# Shaping a nanobody against a MarR family regulator

The target, a MarR family transcriptional regulator from Flammeovirgaceae: MEIEKLLFEVIDFISKSTKENKESVLSEDEFSKLTINQYYYLDLIDRLGKPTFTELAEVLQITKPSVSAIVNKLVDKGYIIKVQSEDDQRSYNLHVTDKGKTIIEAENKIYRAFALHIRNTLNENELTNFSIILEKILKNLPR

The starting nanobody: DVQLQASGGGSVQAGGSLRLSCVASQNISKDGVLGWYRQVPGSQRERVALIFRDVKLYAGSVEGRFTISRDNAKNSIYLQMNNLKPEDSAVYYCRAHAGGEYWGQGTQVTVSS

Computed backbone of the complex, before any changes:
């Protein structure tokens, strides 16, 4: 049984590839200033499409002060801007800046390249089964 | 690439109901952000509803009247629209953001007084 070793090798490859890609596209200062948790929030804000603080807190199932703390750090770093809502001047929508989108795309590029490698390595039946297996594992991960 | 096919639009009188459907060409990750947007000619596309995992968000103008849902087995998302008003008339677009952003072709909803 080599599943633990196989998983370690794959995770190690992705980690090294991610670091190398970020270093080739981003300055050392940009790369070193973003934690994994900050990246997760930045990516989610982009996918939600200009959410409010309240919407983000609801989606993440955490408090508004917790969301505010994280968002304000992303604003300070230039990854997010707050844009006042035209419908409610006390409400702000969270916009990902071009700088923020660059970091998101750098991270996503590695996963897309790895997915392409998988598609080129597996035949159609194998890819279908692999996707089913991955979905089963993901469905059963702890929250 | 994911292709989204929207359907279920049509004409209805105020107070009526419609159910929009959007079928994806392949499985949509449970971590995908799925939603419905609408656009009136001359205006920007506005978010009507979205769903992320178990969380549903609605525009204030439709809250309590519209319900978004998903059926992962059918690669589908739905928008149940109740108590429709003339201001709900628009082209409705489904959206999926799952490893990329994808849009349906739109389906016209027309609500007459």
């Amino acid at each position: 049984m080599e599943i633990e070793k196989l998983l370690f090798e794959v995770i190690d490859f992705i980690s090294k590839s991610t670091k190398e890609n970020k270093e080739s596209v981003l300055s050392e200062d940009e790369f070193s200033k973003l934690t994994i948790n900050q990246y997760y929030y930045l990516d989610l804000i982009d996918r939600l499409g200009k959410p409010t603080f309240t919407e983000l807190a609801e989606v993440l199932q955490i408090t508004k002060p917790s969301v505010s703390a994280i968002v304000n750090k992303l604003v300070d770093k230039g990854y997010i801007i707050k844009v006042q809502s035209e419908d409610d001047q006390r409400s702000y929508n969270l916009h990902v800046t071009d700088k923020g989108k660059t970091i998101i795309e750098a991270e996503n590029k590695i996963y897309r390249a790895f997915a392409l490698h998988i598609r080129n390595t597996l035949n159609e039946n194998e890819l279908t089964n692999f996707s089913i297996i991955l979905e089963k594992i993901l469905k059963n991960l702890p929250r | 690439d994911v292709q989204l096919q929207a359907s279920g639009g049509g004409s209805v009188q105020a107070g009526g109901s419609l159910r929009l459907s959007c079928v994806a060409s392949q499985n949509i990750s449970k971590d995908g952000v799925l939603g419905w947007y609408r656009q009136v000619p001359g205006s920007q596309r506005e978010r009507v509803a979205l769903i992320f995992r178990d969380v549903k968000l609605y525009a204030g103008s439709v809250e309590g009247r519209f319900t978004i849902s998903r059926d992962n087995a059918k690669n589908s998302i739905y928008l149940q629209m109740n108590n429709l008003k003339p201001e709900d008339s628009a082209v409705y677009y489904c959206r999926a953001h799952a490893g990329g952003e994808y849009w349906g072709q739109g389906t016209q909803v027309t609500v007459s007084s």

The nanobody begins on a helical patch where the target's greasy L44, L48 and V59 lie near its charged R47, E55 and E58. Every structure and outcome here is a model prediction, and experiments might disagree.

Numbering runs sequentially along each chain, not by an antibody scheme. Mutated residues always belong to the nanobody, and each step is compared with the parent, the best design so far.

## V33→W, L50→S, V55→F

V33 in CDR1 rests on target R47 and L48. In CDR2, L50 meets target L48, and V55 meets target E58 and V59. Do these mutations weaken or strengthen predicted binding?

They weaken it greatly, leaving no reliable pose. Two large rings may crowd the patch while serine removes greasy surface.

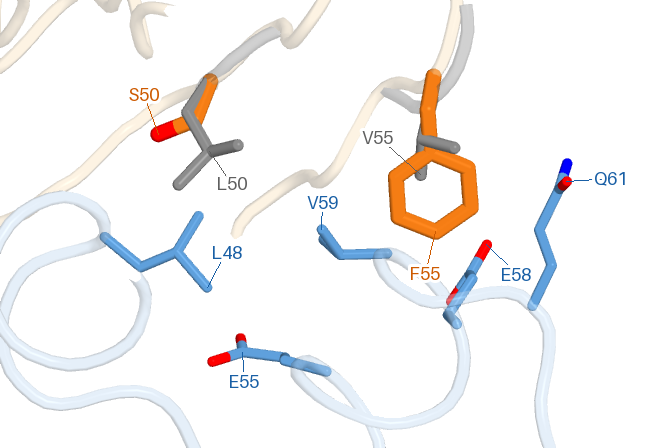
V55→F and L50→S, laid onto the parent's pose near target L48, E58 and V59, with old side chains gray, new ones orange and target residues blue. Each close-up shows one of several predicted models, with close polar atoms joined by dashes; a bond that most other predictions lack is treated as absent in the text.

## G32→D, L50→F, R95→S

G32 in CDR1 grazes target R47, L50 leans on target L48, and R95 in CDR3 hydrogen-bonds to the target R47 backbone. What happens to the modelled interaction?

It loosens sharply, and the placement becomes uncertain. Serine is probably too short to replace arginine's bond.

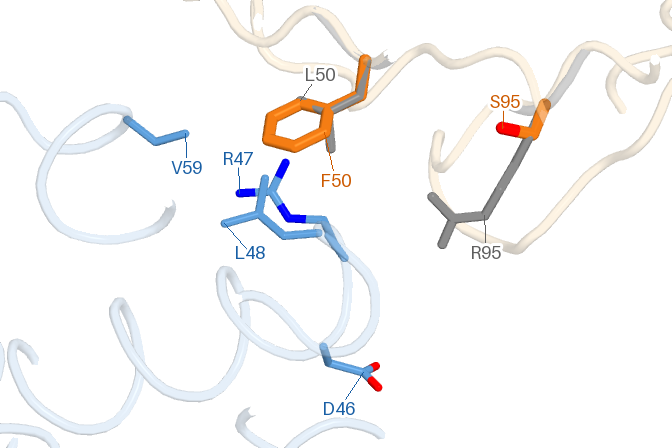
L50→F and R95→S, laid onto the parent's pose near target R47 and L48.

## V33→L, F52→Y, R95→P

V33 and R95 both engage target R47, while F52 in CDR2 lies against target L44 and V59. Is this a predicted upgrade?

No, a downgrade, without a dependable pose. Proline cannot donate a hydrogen bond, and tyrosine may push a hydroxyl into greasy surroundings.

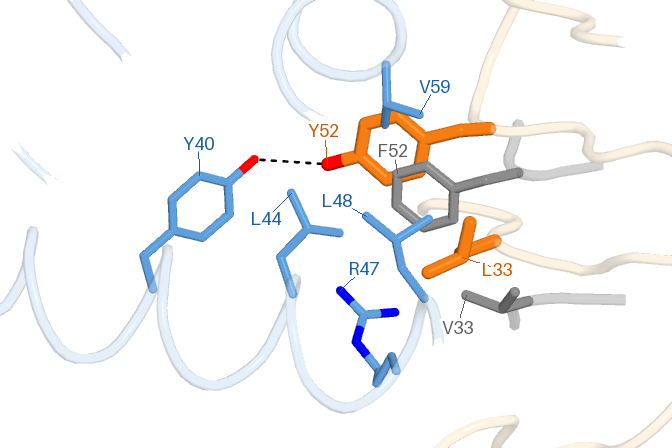
F52→Y and V33→L beside target L44, R47, L48 and V59.

## F52→M, R95→H

F52 covers target L44 and V59, and R95 reaches the target R47 backbone. Does expected binding weaken or strengthen?

It weakens greatly, with no convincing pose. Methionine lacks the flat ring and histidine lacks arginine's reach; either could matter.

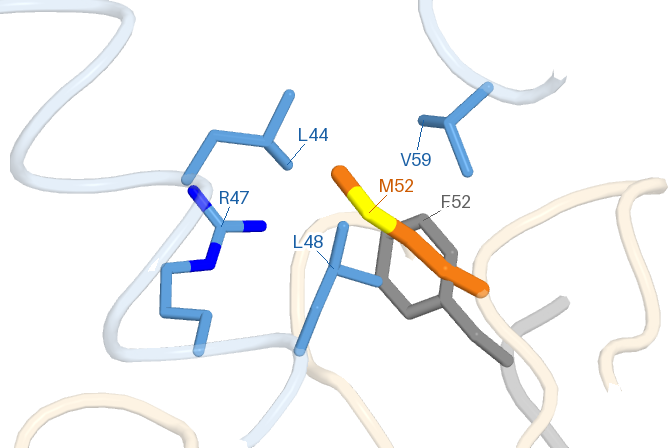
F52→M beside target L44 and V59.

## V33→E, V55→R

V33 touches target R47 and L48, and V55 touches target E58 and V59. What does adding these charges do to the predicted interaction?

It loosens, and no clear pose emerges. Opposite charges lie nearby, but pairing with them may not repay the loss of compact packing.

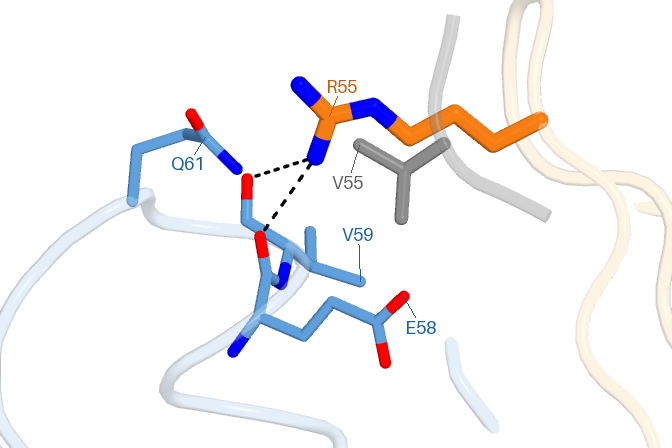
V55→R beside target E58 and V59.

## G32→D, L57→Q, R95→G

G32 skims target R47, R95 bonds to that residue's backbone, and L57 in CDR2 spans target E55, E58 and V59. Is this an upgrade in the model?

No, a steep downgrade with an unresolved pose. Glycine removes the bonding side chain, and glutamine may cover target V59 poorly.

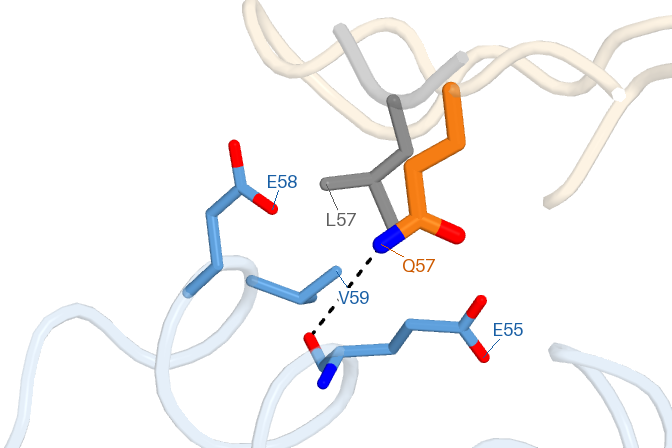
L57→Q beside target E55, E58 and V59.

## D31→I, V33→I

D31 in CDR1 makes a backbone hydrogen bond with target R47, and V33 nestles against target R47 and L48. Is binding predicted to weaken or strengthen?

It weakens, and the pose is unreliable. Position 33 may lack room for even one more carbon, though D31→I could also be responsible.

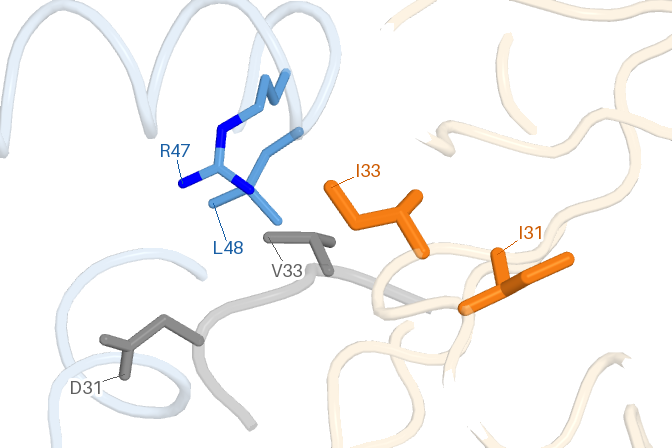
V33→I and D31→I beside target R47 and L48.

## G32→A, V33→Q

G32 only brushes target R47, whereas V33 sits against both it and target L48. How does the computed interaction respond?

It loosens markedly, with no trustworthy pose. A longer, polar side chain at 33 plausibly suits the target's leucine badly.

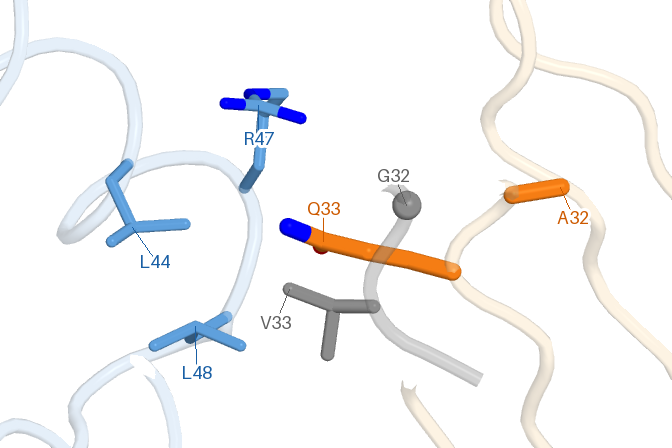
V33→Q and G32→A beside target R47 and L48.

## G99→I, G100→D

In CDR3, G99 hardly reaches target R112, and G100 has no lasting contact. Is adding side chains a predicted upgrade?

Yes, an upgrade, and this becomes the parent. I99 packs against target N108 and makes a backbone hydrogen bond with it, while D100 forms a salt bridge with target R112. The gain likely comes from gripping another helix without replacing established contacts.

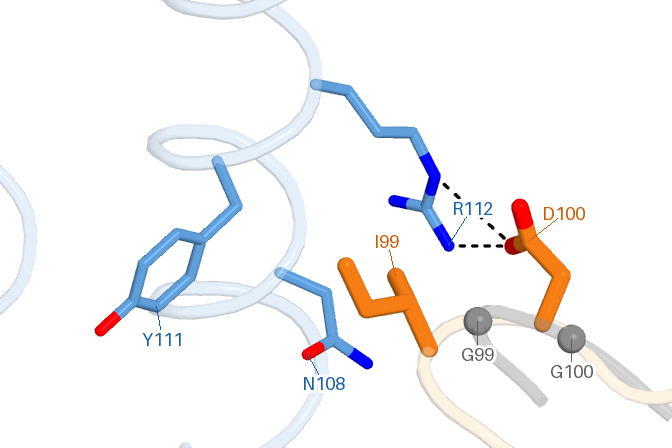
G99→I and G100→D beside target N108, Y111 and R112.

## V55→M, L57→R, H97→Y

V55 and L57 share target E58 and V59, L57 also meets target E55, and H97 in CDR3 rests on target R47. Does modelled binding weaken or strengthen?

It weakens greatly. M55 keeps valine's contacts, Y97 adds a hydrogen bond to target D46, and R57 gains a salt bridge to target E58. However, position 57 leaves target V59 and L50 leaves target L48, so lost hydrophobic packing may outweigh the new bonds.

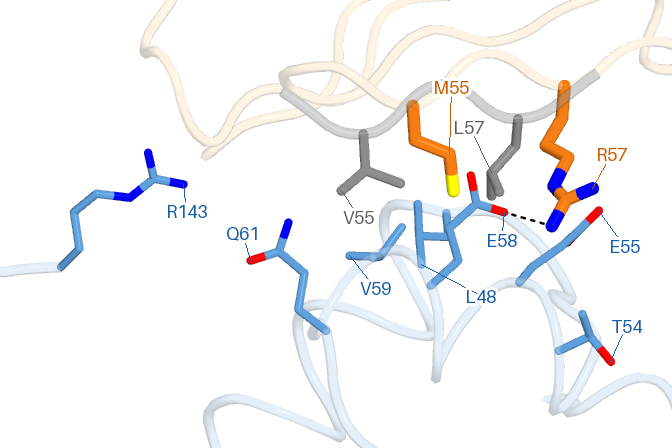
L57→R and V55→M beside target E55, E58 and V59.

## H97→G, I99→V

H97 lies along target R47, and I99 holds target N108. What does shrinking both do to the predicted interaction?

It loosens. V99 keeps target N108 and adds target Y111, but G97 scarcely touches target R47, and D31 loses its bond there. Uncovering that arginine is the likely cost.

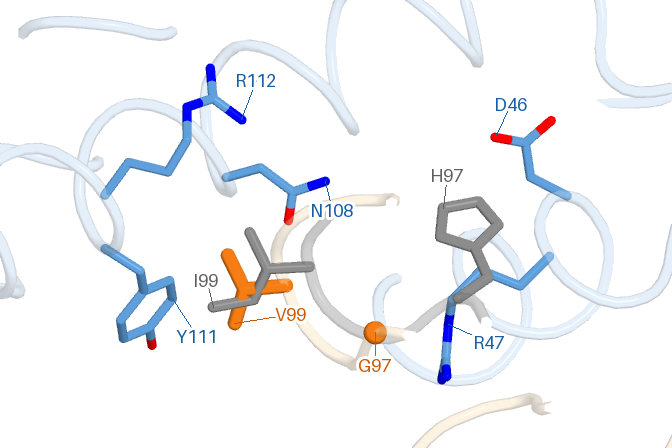
I99→V and H97→G beside target R47, N108 and Y111.

## D31→N, G32→A, V55→T

D31 has a backbone bond with target R47, G32 grazes that arginine, and V55 meets target E58 and V59. Is this an expected upgrade?

Yes, an upgrade, and it becomes the parent. The contacts are essentially unchanged and do not explain the gain. Alanine's presence here does suggest that V33→Q was the problem in their earlier pairing.

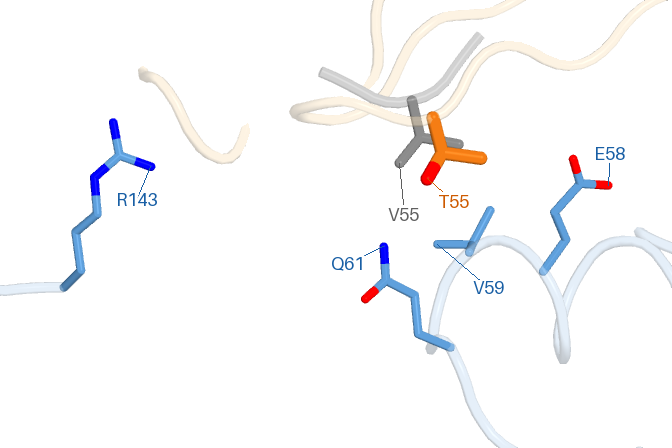
V55→T beside target E58 and V59.

## V33→I, R53→T

V33 sits on target R47 and L48, while R53 in CDR2 just reaches target Y40. Does predicted binding weaken or strengthen?

It weakens greatly. I33 keeps the same partners, T53 makes no steady contact, and H97 gains a backbone bond with target R47. These contacts leave the drop unexplained, though V33→I has now appeared in two losing designs.

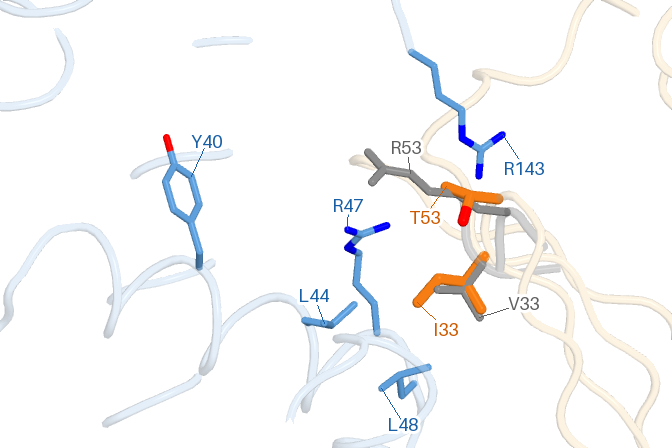
V33→I and R53→T beside target Y40, R47 and L48.

## N31→F, L50→F, F52→Y, T55→F

N31 bonds with target R47, L50 meets target L48, F52 covers target L44 and V59, and T55 touches target E58 and V59. What do these aromatics do to the modelled interaction?

They loosen it severely, and no credible pose remains. Their combined bulk probably overfills the site.

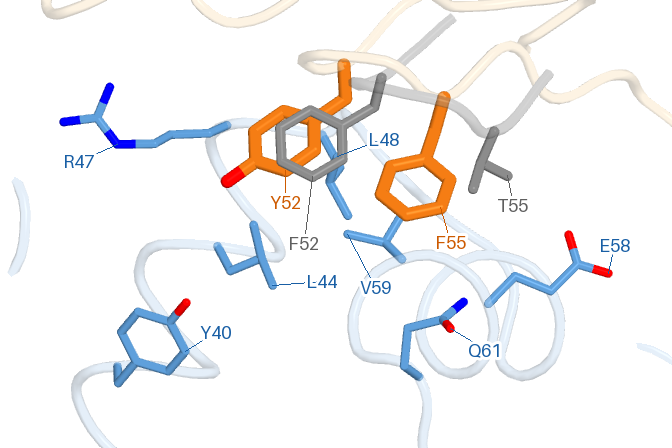
F52→Y and T55→F beside target L44, E58 and V59.

## K30→D, T55→V, H97→K

K30 in CDR1 brushes target L138 and L141, T55 meets target E58 and V59, and H97 rests on target R47. Is this a predicted upgrade?

No, more of a sidegrade, so the parent stays. D30 has no steady contact, V55 and K97 keep the same partners, and I99 picks up target R112. Lysine's carbon chain may stand in for histidine's ring.

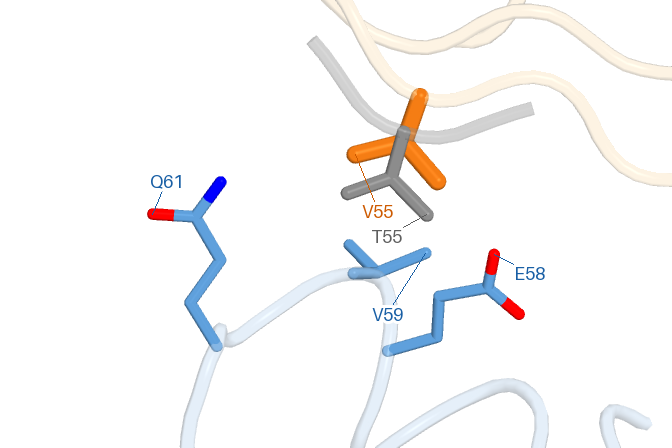
T55→V beside target E58 and V59.

## K30→I, L50→V, H97→Y, A98→L

K30 skims target L138 and L141, and L50 leans on target L48. H97 lies on target R47, which its CDR3 neighbor A98 only grazes. Does computed binding weaken or strengthen?

It strengthens, giving a new parent. Y97 packs against target D46 and R47 and hydrogen-bonds to D46, while L98 also covers target R47. I30 and V50 make little contact, so the gain plausibly comes from CDR3. H97→Y also appeared in an earlier loss, where its companions may have masked a benefit.

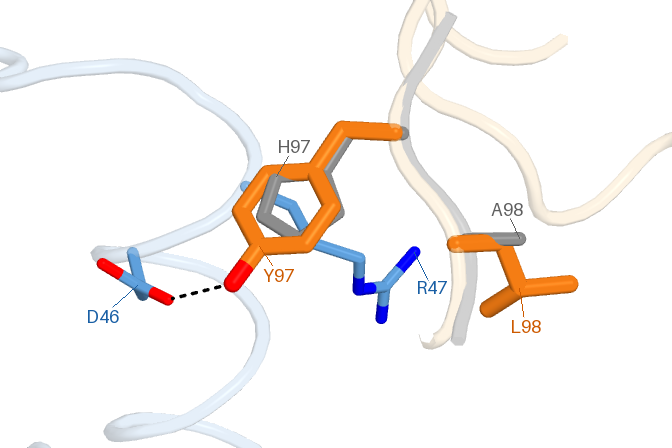
H97→Y and A98→L beside target D46 and R47.

## N31→H, V50→I, R95→V, Y97→L

N31 and R95 bond with target R47, V50 brushes target L48, and Y97 holds target D46 and R47. What happens to the predicted interaction?

It loosens sharply. H31 adds target L138 and I50 packs against target L48, but V95 loses its bond and L97 loses target D46. V33 slips off target L48, L98 leaves target R47, and the nanobody's own R47 loses a bond to the target G49 backbone. Removing two polar anchors probably unsettles their neighbors.

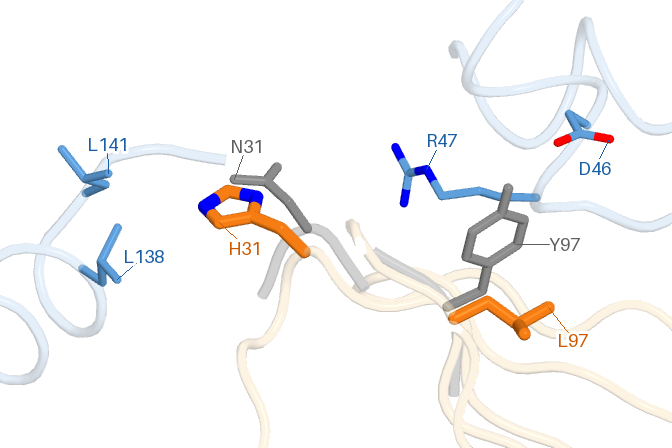
Y97→L and N31→H beside target D46, R47 and L138.

## The resulting design

The best design carries K30→I, D31→N, G32→A, L50→V, V55→T, H97→Y, A98→L, G99→I and G100→D: DVQLQASGGGSVQAGGSLRLSCVASQNISINAVLGWYRQVPGSQRERVAVIFRDTKLYAGSVEGRFTISRDNAKNSIYLQMNNLKPEDSAVYYCRAYLIDEYWGQGTQVTVSS

It is predicted to bind far better than the starting nanobody, with a confidently modelled interface.

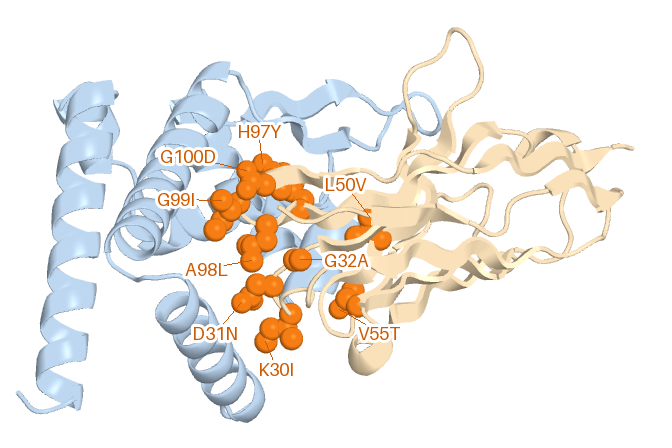
The final complex, with the target pale blue, the nanobody pale orange and the changed side chains as orange spheres.

## What this target wants

The predictions favor surrounding target R47 with a compact V33, a backbone bond from position 31, a long hydrogen-bond donor at R95, and packing from Y97 and L98. Tyrosine's hydroxyl also suits neighboring target D46.

On the greasy patch, they favor F52 against target L44 and V59, a hydrophobic L57, and a small branched valine or threonine at 55. The nanobody's framework R47, never mutated, pairs with target E55 and bonds to the target backbone at L48 and G49. Farther out, a hydrophobic I99 meets target N108, Y111 and R112, an acidic D100 pairs with target R112, and N27 bonds to target E135.

The predictions disfavor bulky residues at 55, aromatics at 50, glycine at 97, and trading hydrophobic packing for charge pairs. Every design that replaces V33, F52, L57 or R95 fares worse, although these mutations always come with others, so no single one can be assigned the loss.